Target, a DUF2188 domain-containing protein from Phyllobacteriaceae: MPTVYDKRQDPEGLWEVYDSESDEAVVVDGLPLSGLDESEADEAIEKLNRGELTSDNIPETARSGWPPTKDGL

Starting nanobody: QLQLVESGGGLVQAGGSMRLSCAASRNSVFLAIGWHRQAPGKQRELVAKIVNDDIYYADSVKGRFTISRDNTKNTVYLQMNSLKVEDTAVYYCAALTIVTRTDYWGQGTQVTVSS

This is the structural model for those sequences.
């Protein structure tokens, strides 16, 4: 299975998910996938590989979750 | 597994102040984190939230309550000033993480404002 996404650790022991081709942190909903514990970074990579989490997936996620991002309150 | 634990609630007289804390059990990326409350016989309502970097308040608490977050710790705070009897409720911390797409709720902390 090709692995485009990978994880890397900062000095505090937290994890960042990045695109191994561009060497840039993966961004979802305008937020970089950084500062994660290892299990959450692993889950993010699995979801990215399955297409369940995509870089720059703002419109769908902004509508669906609590709290709504654009409607306020 | 992510857990949210509220603290700081109790009894306070009207006009007083109280600070609630919510501690998350691990580091995560939160799309949203904030506070809801439920008064006896009423539906749960939003009080304040941080969405990405944007802060939102219910109209009933604007100017009296302040939400903030400790960026070096997974803790969010609700500073409640000028408390009124109608602020009496169970206050819940809630969060939505980007990776899991799952709502997490604390068990709640009681705030009672006496006149």
């Amino acid at each position: 299975m090709p692995t485009v996404y990978d994880k890397r650790q900062d000095p505090e022991g937290l994890w960042e998910v990045y695109d191994s081709e561009s060497d840039e942190a993966v961004v979802v909903d305008g937020l970089p996938l950084s500062g994660l514990d290892e299990s959450e970074a692993d889950e993010a990579i699995e979801k990215l590989n399955r297409g369940e989490l995509t870089s720059d997936n703002i419109p769908e996620t902004a509508r669906s979750g609590w709290p709504p991002t654009k409607d306020g309150l | 597994q992510l857990q949210l634990v509220e603290s700081g609630g109790g009894l306070v007289q009207a006009g007083g102040s109280m600070r609630l804390s919510c501690a998350a059990s691990r580091n995560s990326v939160f799309l949203a984190i904030g506070w809801h409350r439920q008064a006896p016989g009423k539906q749960r309502e939003l009080v304040a939230k941080i969405v990405n970097d944007d802060i939102y308040y219910a109209d009933s608490v604007k100017g009296r309550f302040t939400i903030s977050r400790d960026n070096t710790k997974n803790t969010v705070y609700l500073q409640m000033n000028s408390l009124k009897v109608e602020d009496t409720a169970v206050y819940y911390c809630a969060a939505l993480t980007i990776v899991t797409r799952t709502d997490y709720w604390g068990q709640g902390t009681q705030v009672t404002v006496s006149s």

The site spans a target loop region from Val28 to Asp37 and a target helix bearing Glu40, Glu43, Ala44 and Lys47. The starting binder meets it with CDR1 and CDR3, while several of its residues also surround target Trp66. Numbering is sequential along each chain, and residues belong to the binder unless marked as the target's.

All structures and binding effects here are computed, not measured. Each variant is compared with the working design, the best so far.

## Position 97

Assuming a variant with tyrosine in place of Thr97 were built, would it beat the working design? Probably not; it is predicted to fall short. Thr97 in CDR3 only grazes target Glu40, and the variant has no reliable pose to inspect. The ring may fit poorly here.

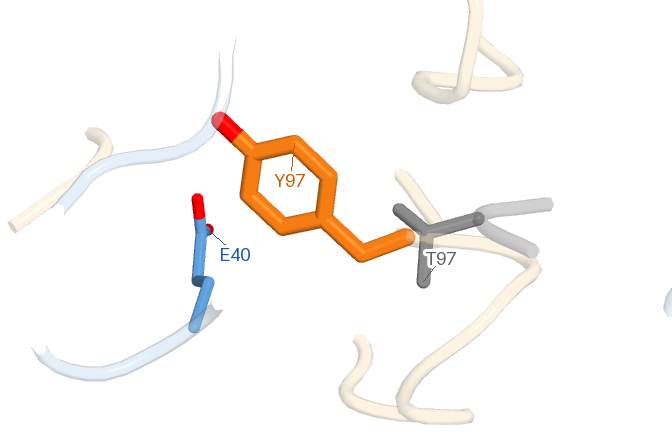
Tyrosine in place of Thr97 with target Glu40, showing the old side chain in gray, the new in orange and the target in blue. Each close-up shows one of several predicted models, with close polar atoms joined by dashes; only those that persist from model to model count as bonds in the text.

## Positions 26, 32 and 103

Would a variant with asparagine in place of Arg26, isoleucine in place of Ala32 and arginine in place of Asp103 bind the target better or worse than the working design? Worse, by prediction. Arg26 forms a salt bridge with target Asp37 and a hydrogen bond with target Ser39, while the other two rest against target Trp66. The new contacts are uncertain, and no single swap takes the blame.

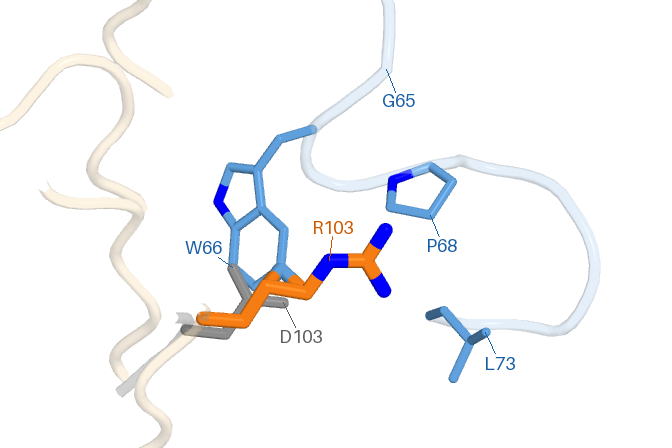
Arginine in place of Asp103, with target Trp66, Pro68 and Leu73.

## Positions 28, 30 and 99

Is a variant with tyrosine in place of Ser28, threonine in place of Phe30 and arginine in place of Val99 a stronger binder? No, it is modelled as weaker. Ser28 hydrogen-bonds to target Glu40, Phe30 brushes target Leu31, and Val99 lies against the target helix. No dependable pose emerges, but larger side chains at 28 and 99 may crowd that helix.

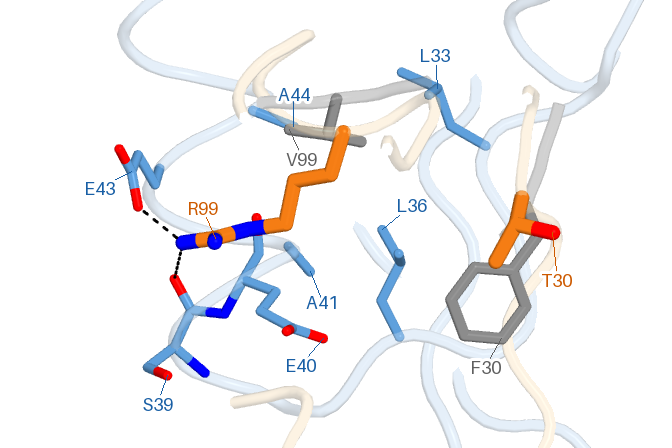
Arginine in place of Val99 and threonine in place of Phe30, with target Leu36, Glu40 and Glu43.

## Positions 97, 101 and 103

Can lysine in place of Thr97, histidine in place of Arg101 and leucine in place of Asp103 be regarded as beneficial? No, together they are predicted to be detrimental. Arg101 pairs with target Asp29, a salt bridge that mostly neutral histidine would struggle to keep. With the pose unresolved, it is unclear whether lysine reaches target Glu40.

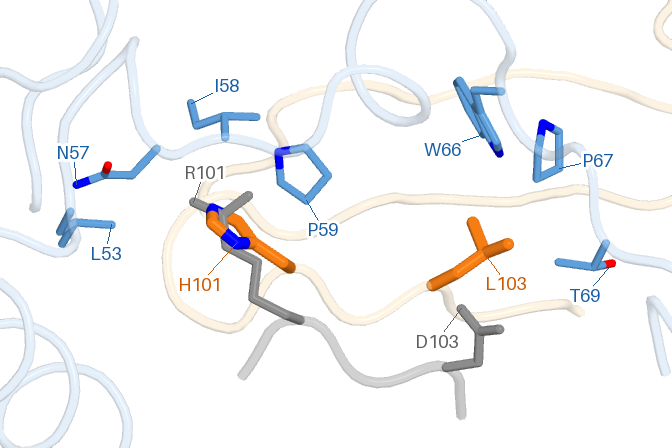
Histidine in place of Arg101 and leucine in place of Asp103, with target Leu53 and Trp66.

## Positions 33, 52 and 56

If built, would a variant with leucine in place of Ile33 and histidines in place of Asn52 and Tyr56 beat the working design? Probably not; they are predicted to be about even. His52 keeps the contact with target Leu31 and adds hydrogen bonds to the backbone of target Asp29 and Gly30, while the other positions make little contact. The new bonds bring no evident gain, and the swaps are dropped.

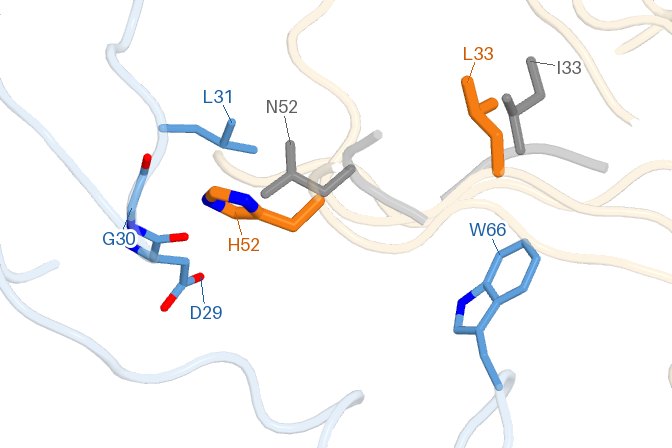
Histidine in place of Asn52 and leucine in place of Ile33, with target Asp29, Gly30, Leu31 and Trp66.

## Positions 26, 98 and 101

Would a variant with glycine in place of Arg26, leucine in place of Ile98 and lysine in place of Arg101 bind the target better or worse than the working design? It is predicted to bind worse. The arginines pair with target Asp37 and Asp29, and Ile98 sits against target Val28 and Leu31. Glycine cannot form a salt bridge and lysine has less reach, though the variant's placement is too uncertain to confirm either cause.

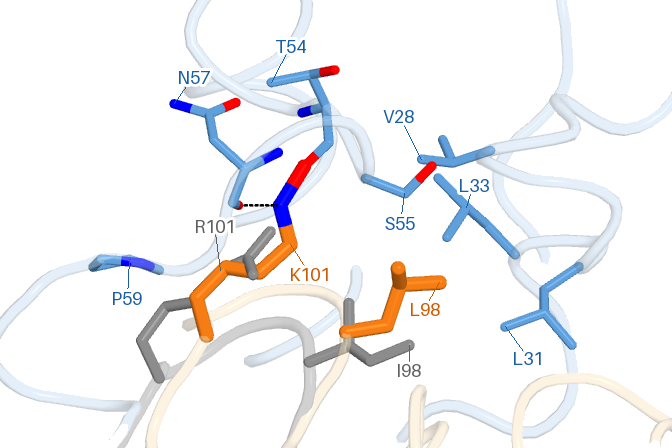
Leucine in place of Ile98 and lysine in place of Arg101, with target Val28 and Leu31.

## Positions 96 and 98

Is the binder stronger with glycine in place of Leu96 and leucine in place of Ile98? No, it is expected to be weaker. Leu96 leans on target Trp66, and Ile98 on the target loop. No clear pose results; glycine may loosen CDR3, or leucine's different branching may fit less well.

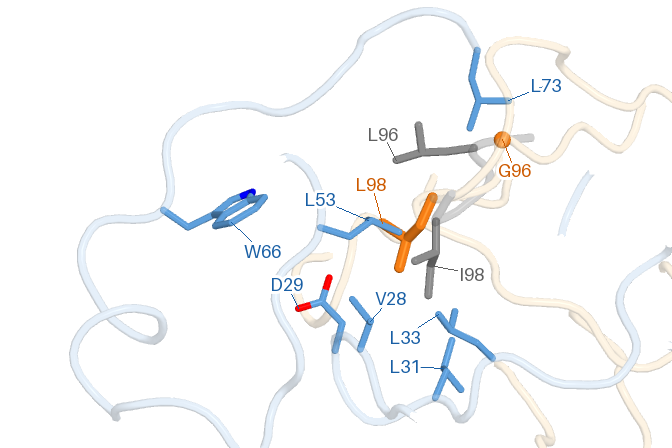
Leucine in place of Ile98 and glycine in place of Leu96, with target Val28, Leu31 and Trp66.

## Positions 97, 98 and 100

Can arginine in place of Thr97, valine in place of Ile98 and serine in place of Thr100 be considered beneficial? Yes, predicted binding improves, and all three enter the working design. Arg97 forms a salt bridge with target Glu40, which threonine hardly reaches. Val98 keeps target Val28 but releases target Leu31, which the binder's own Leu31 meets as the pose shifts. Position 100 stays marginal. The charge pair is a plausible cause, though it is not tested alone.

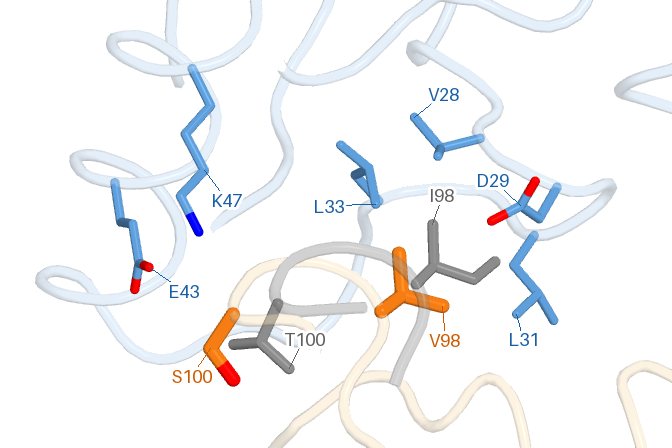
Valine in place of Ile98 and serine in place of Thr100, with target Val28, Leu31, Glu43 and Lys47.

## Position 99

Assuming a variant with isoleucine in place of Val99 were built, would it beat the working design? Most likely, yes, by prediction, and the swap is kept. Ile99 retains the contacts with target Glu40, Glu43 and Ala44 and its backbone hydrogen bond to target Lys47. It also reaches target Leu36, suggesting that the extra carbon fills a hydrophobic gap. The binder resettles, bringing Asn27 against target Leu36 and Asp37 and pairing Arg26 with target Glu40.

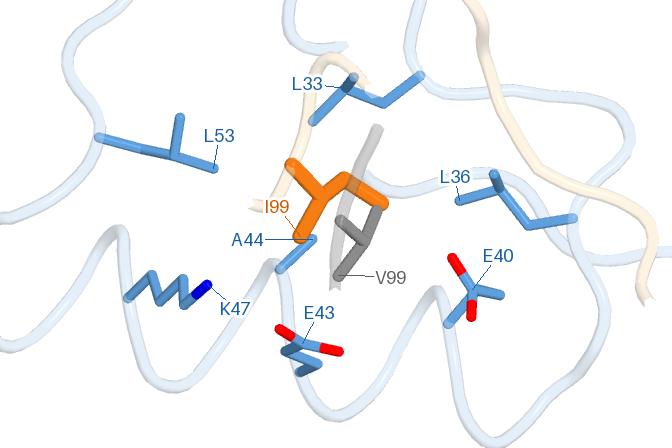
Isoleucine in place of Val99, with target Leu36, Glu40, Glu43 and Ala44.

## Positions 27, 101 and 103

Would a variant with lysine in place of Asn27 and methionines in place of Arg101 and Asp103 bind the target better or worse than the working design? Far worse, as modelled. Asn27 hydrogen-bonds to target Asp37 through both side chain and backbone, and Arg101 pairs with target Asp29. Disturbing both polar anchors may explain why no convincing pose appears.

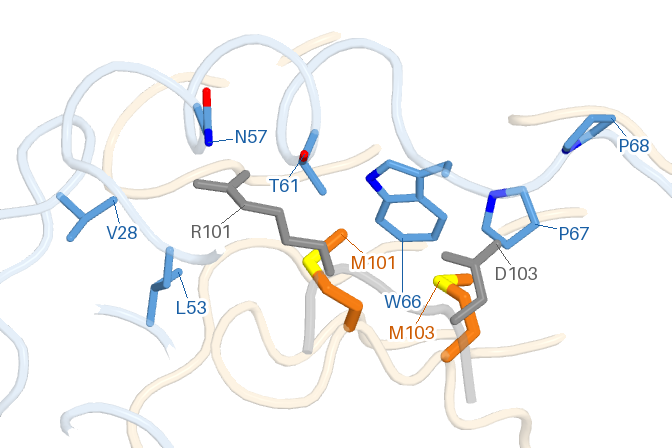
Methionines in place of Arg101 and Asp103, with target Val28, Leu53 and Trp66.

## Positions 56, 94 and 96

Is a variant with isoleucine in place of Tyr56, glutamate in place of Ala94 and phenylalanine in place of Leu96 a stronger binder? Yes, it is predicted to be stronger, and it becomes the working design. None of the new residues touches the target consistently. The pose shifts, and positions 32 and 96 lose their packing against target Trp66. These contacts do not explain the gain.

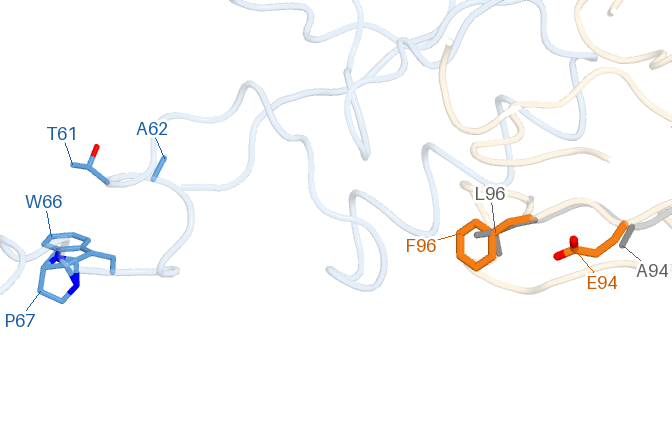
Phenylalanine in place of Leu96 and glutamate in place of Ala94, with target Trp66 and Pro67.

## Positions 27, 52 and 97

Can glutamate in place of Asn27, tyrosine in place of Asn52 and leucine in place of Arg97 be regarded as beneficial? No, they are computed to be highly detrimental. Arg97 now bridges to target Glu40 and Glu43, which leucine cannot do, and Glu27 might repel target Asp37. Both explanations remain inferences without a trustworthy pose.

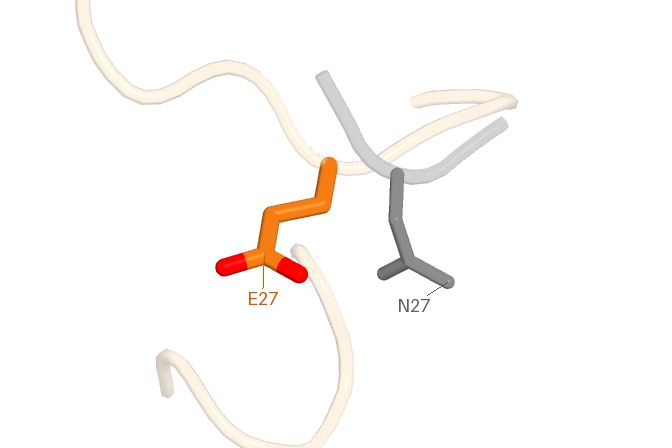
Glutamate in place of Asn27, with the old binder laid onto the new pose and no target residue near enough to draw.

## Positions 52, 97 and 99

If built, would a variant with leucine in place of Asn52, aspartate in place of Arg97 and valine in place of Ile99 beat the working design? Probably not; it is predicted to fall far short. Asp97 trades the salt bridges for a negative charge beside target Glu40, Val99 loses target Leu36, and Ser28 no longer presses against target Glu40. Repulsion and lost packing apparently outweigh Leu52's closer contact with target Leu31.

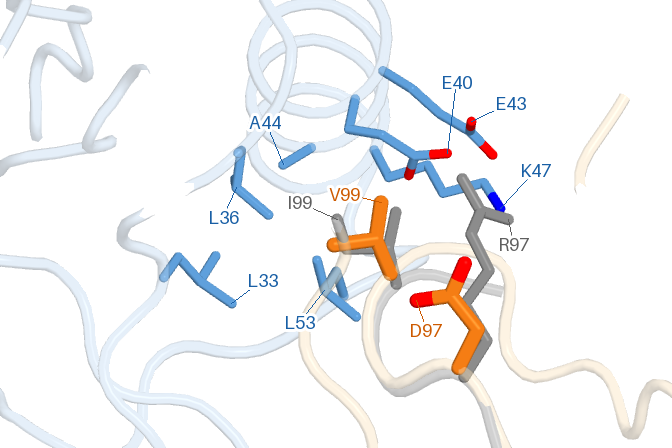
Valine in place of Ile99 and aspartate in place of Arg97, with target Leu36, Glu40 and Glu43.

## Positions 28, 99 and 101

Would a variant with phenylalanine in place of Ser28, tyrosine in place of Ile99 and lysine in place of Arg101 bind the target better or worse than the working design? Much worse, by prediction. Phenylalanine cannot supply serine's hydrogen bond to target Glu40, and tyrosine may be too bulky for isoleucine's niche by the helix. The new contacts cannot be assigned reliably.

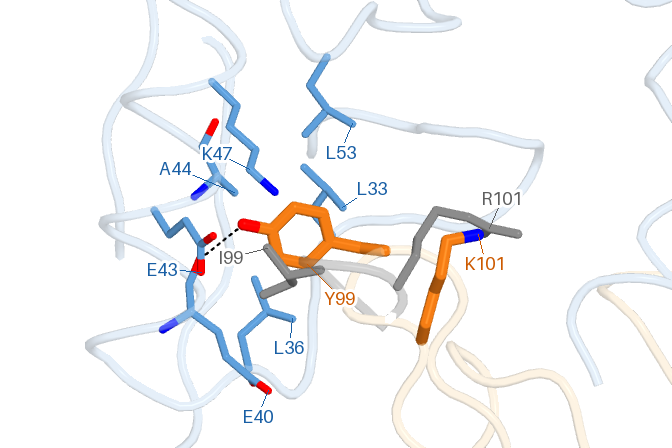
Tyrosine in place of Ile99 and lysine in place of Arg101, with target Leu36, Ala44 and Leu53.

## Positions 27, 28 and 100

Is the binder stronger with arginine in place of Asn27, tyrosine in place of Ser28 and aspartate in place of Ser100? No, it is expected to be far weaker. Asn27 and Ser28 hydrogen-bond to target Asp37 and Glu40, whereas Ser100 only skims target Lys47. The pose is uncertain, but large side chains may keep CDR1 from approaching closely.

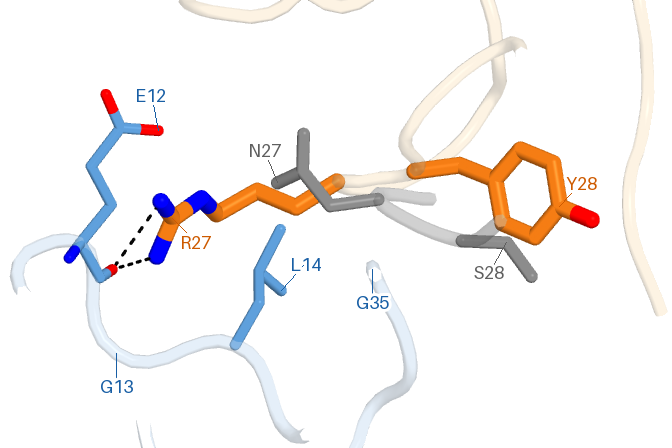
Arginine in place of Asn27 and tyrosine in place of Ser28, with target Glu12, Leu14 and Gly35 and the old binder laid onto the new pose.

## Positions 28, 96 and 99

Can valine in place of Ser28, tyrosine in place of Phe96 and valine in place of Ile99 be considered beneficial? No, predicted binding suffers. In a shifted pose, Tyr96 hydrogen-bonds to target Asp29 and meets target Leu31 and Trp66, while Val29 gains a backbone bond with target Gly35. However, positions 28 and 99 leave target Glu40, and Asn27 loses target Leu36 and its backbone bonds to target Asp37. The lost contacts seem to matter more.

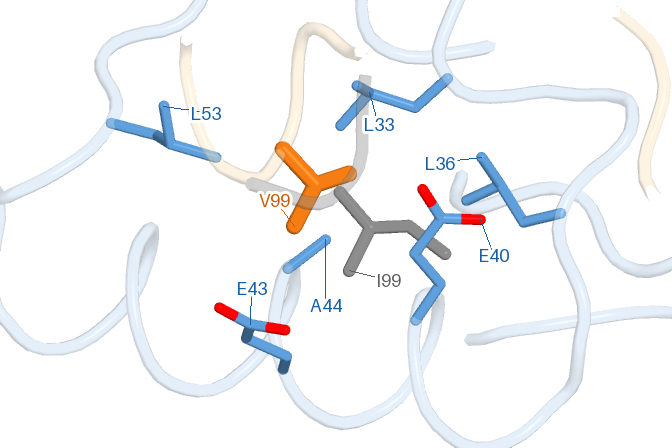
Valine in place of Ile99, with target Leu36, Glu40 and Glu43 and the old binder laid onto the new pose.

## Positions 26 and 33

Assuming a variant with histidine in place of Arg26 and methionine in place of Ile33 were built, would it beat the working design? Most likely, yes, as computed, and both swaps are kept. By now Arg26 has no salt bridge to lose. His26 keeps its packing against target Glu40 but drops the hydrogen bond to target Ser39, and position 33 has no lasting contact either way. The contacts leave the gain unexplained.

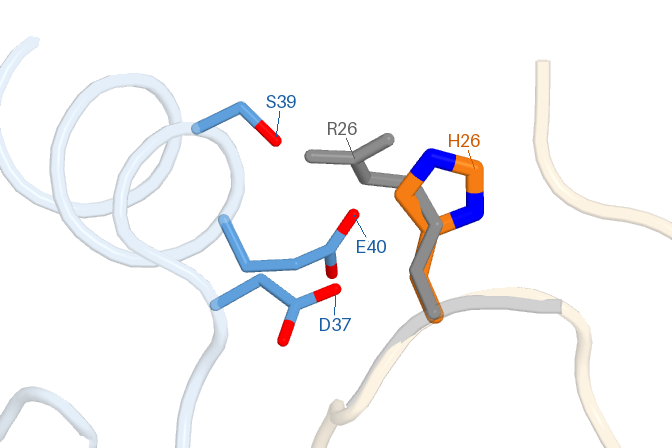
Histidine in place of Arg26, with target Asp37, Ser39 and Glu40.

## What the target wants

The best design overall, predicted to bind far better than the start: QLQLVESGGGLVQAGGSMRLSCAASHNSVFLAMGWHRQAPGKQRELVAKIVNDDIIYADSVKGRFTISRDNTKNTVYLQMNSLKVEDTAVYYCEAFRVISRTDYWGQGTQVTVSS

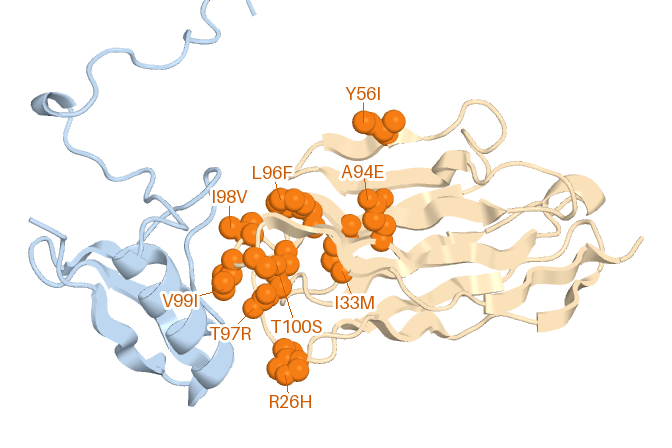
The final complex, with the target pale blue, the binder pale orange and side chains that differ from the start as orange spheres.

In CDR3, the predictions favor arginine at 97 facing target Glu40 and Glu43, and arginine at 101 facing target Asp29. Between them they favor branched hydrophobic residues, with Val98 on target Val28 and Ile99 between target Leu36 and the helix. Only isoleucine's benefit is shown by a lone swap.

In CDR1, they favor small polar residues, Asn27 and Ser28, hydrogen-bonding to target Asp37 and Glu40. Val29 and Leu31 cover the target loop, and His26 rests on target Glu40. Packing against target Trp66 appears dispensable.

The predictions argue against an acid or tyrosine at 97, bulky residues at 27 and 28, arginine or tyrosine at 99, and replacing Arg101, although most of these warnings come from swaps made in combination.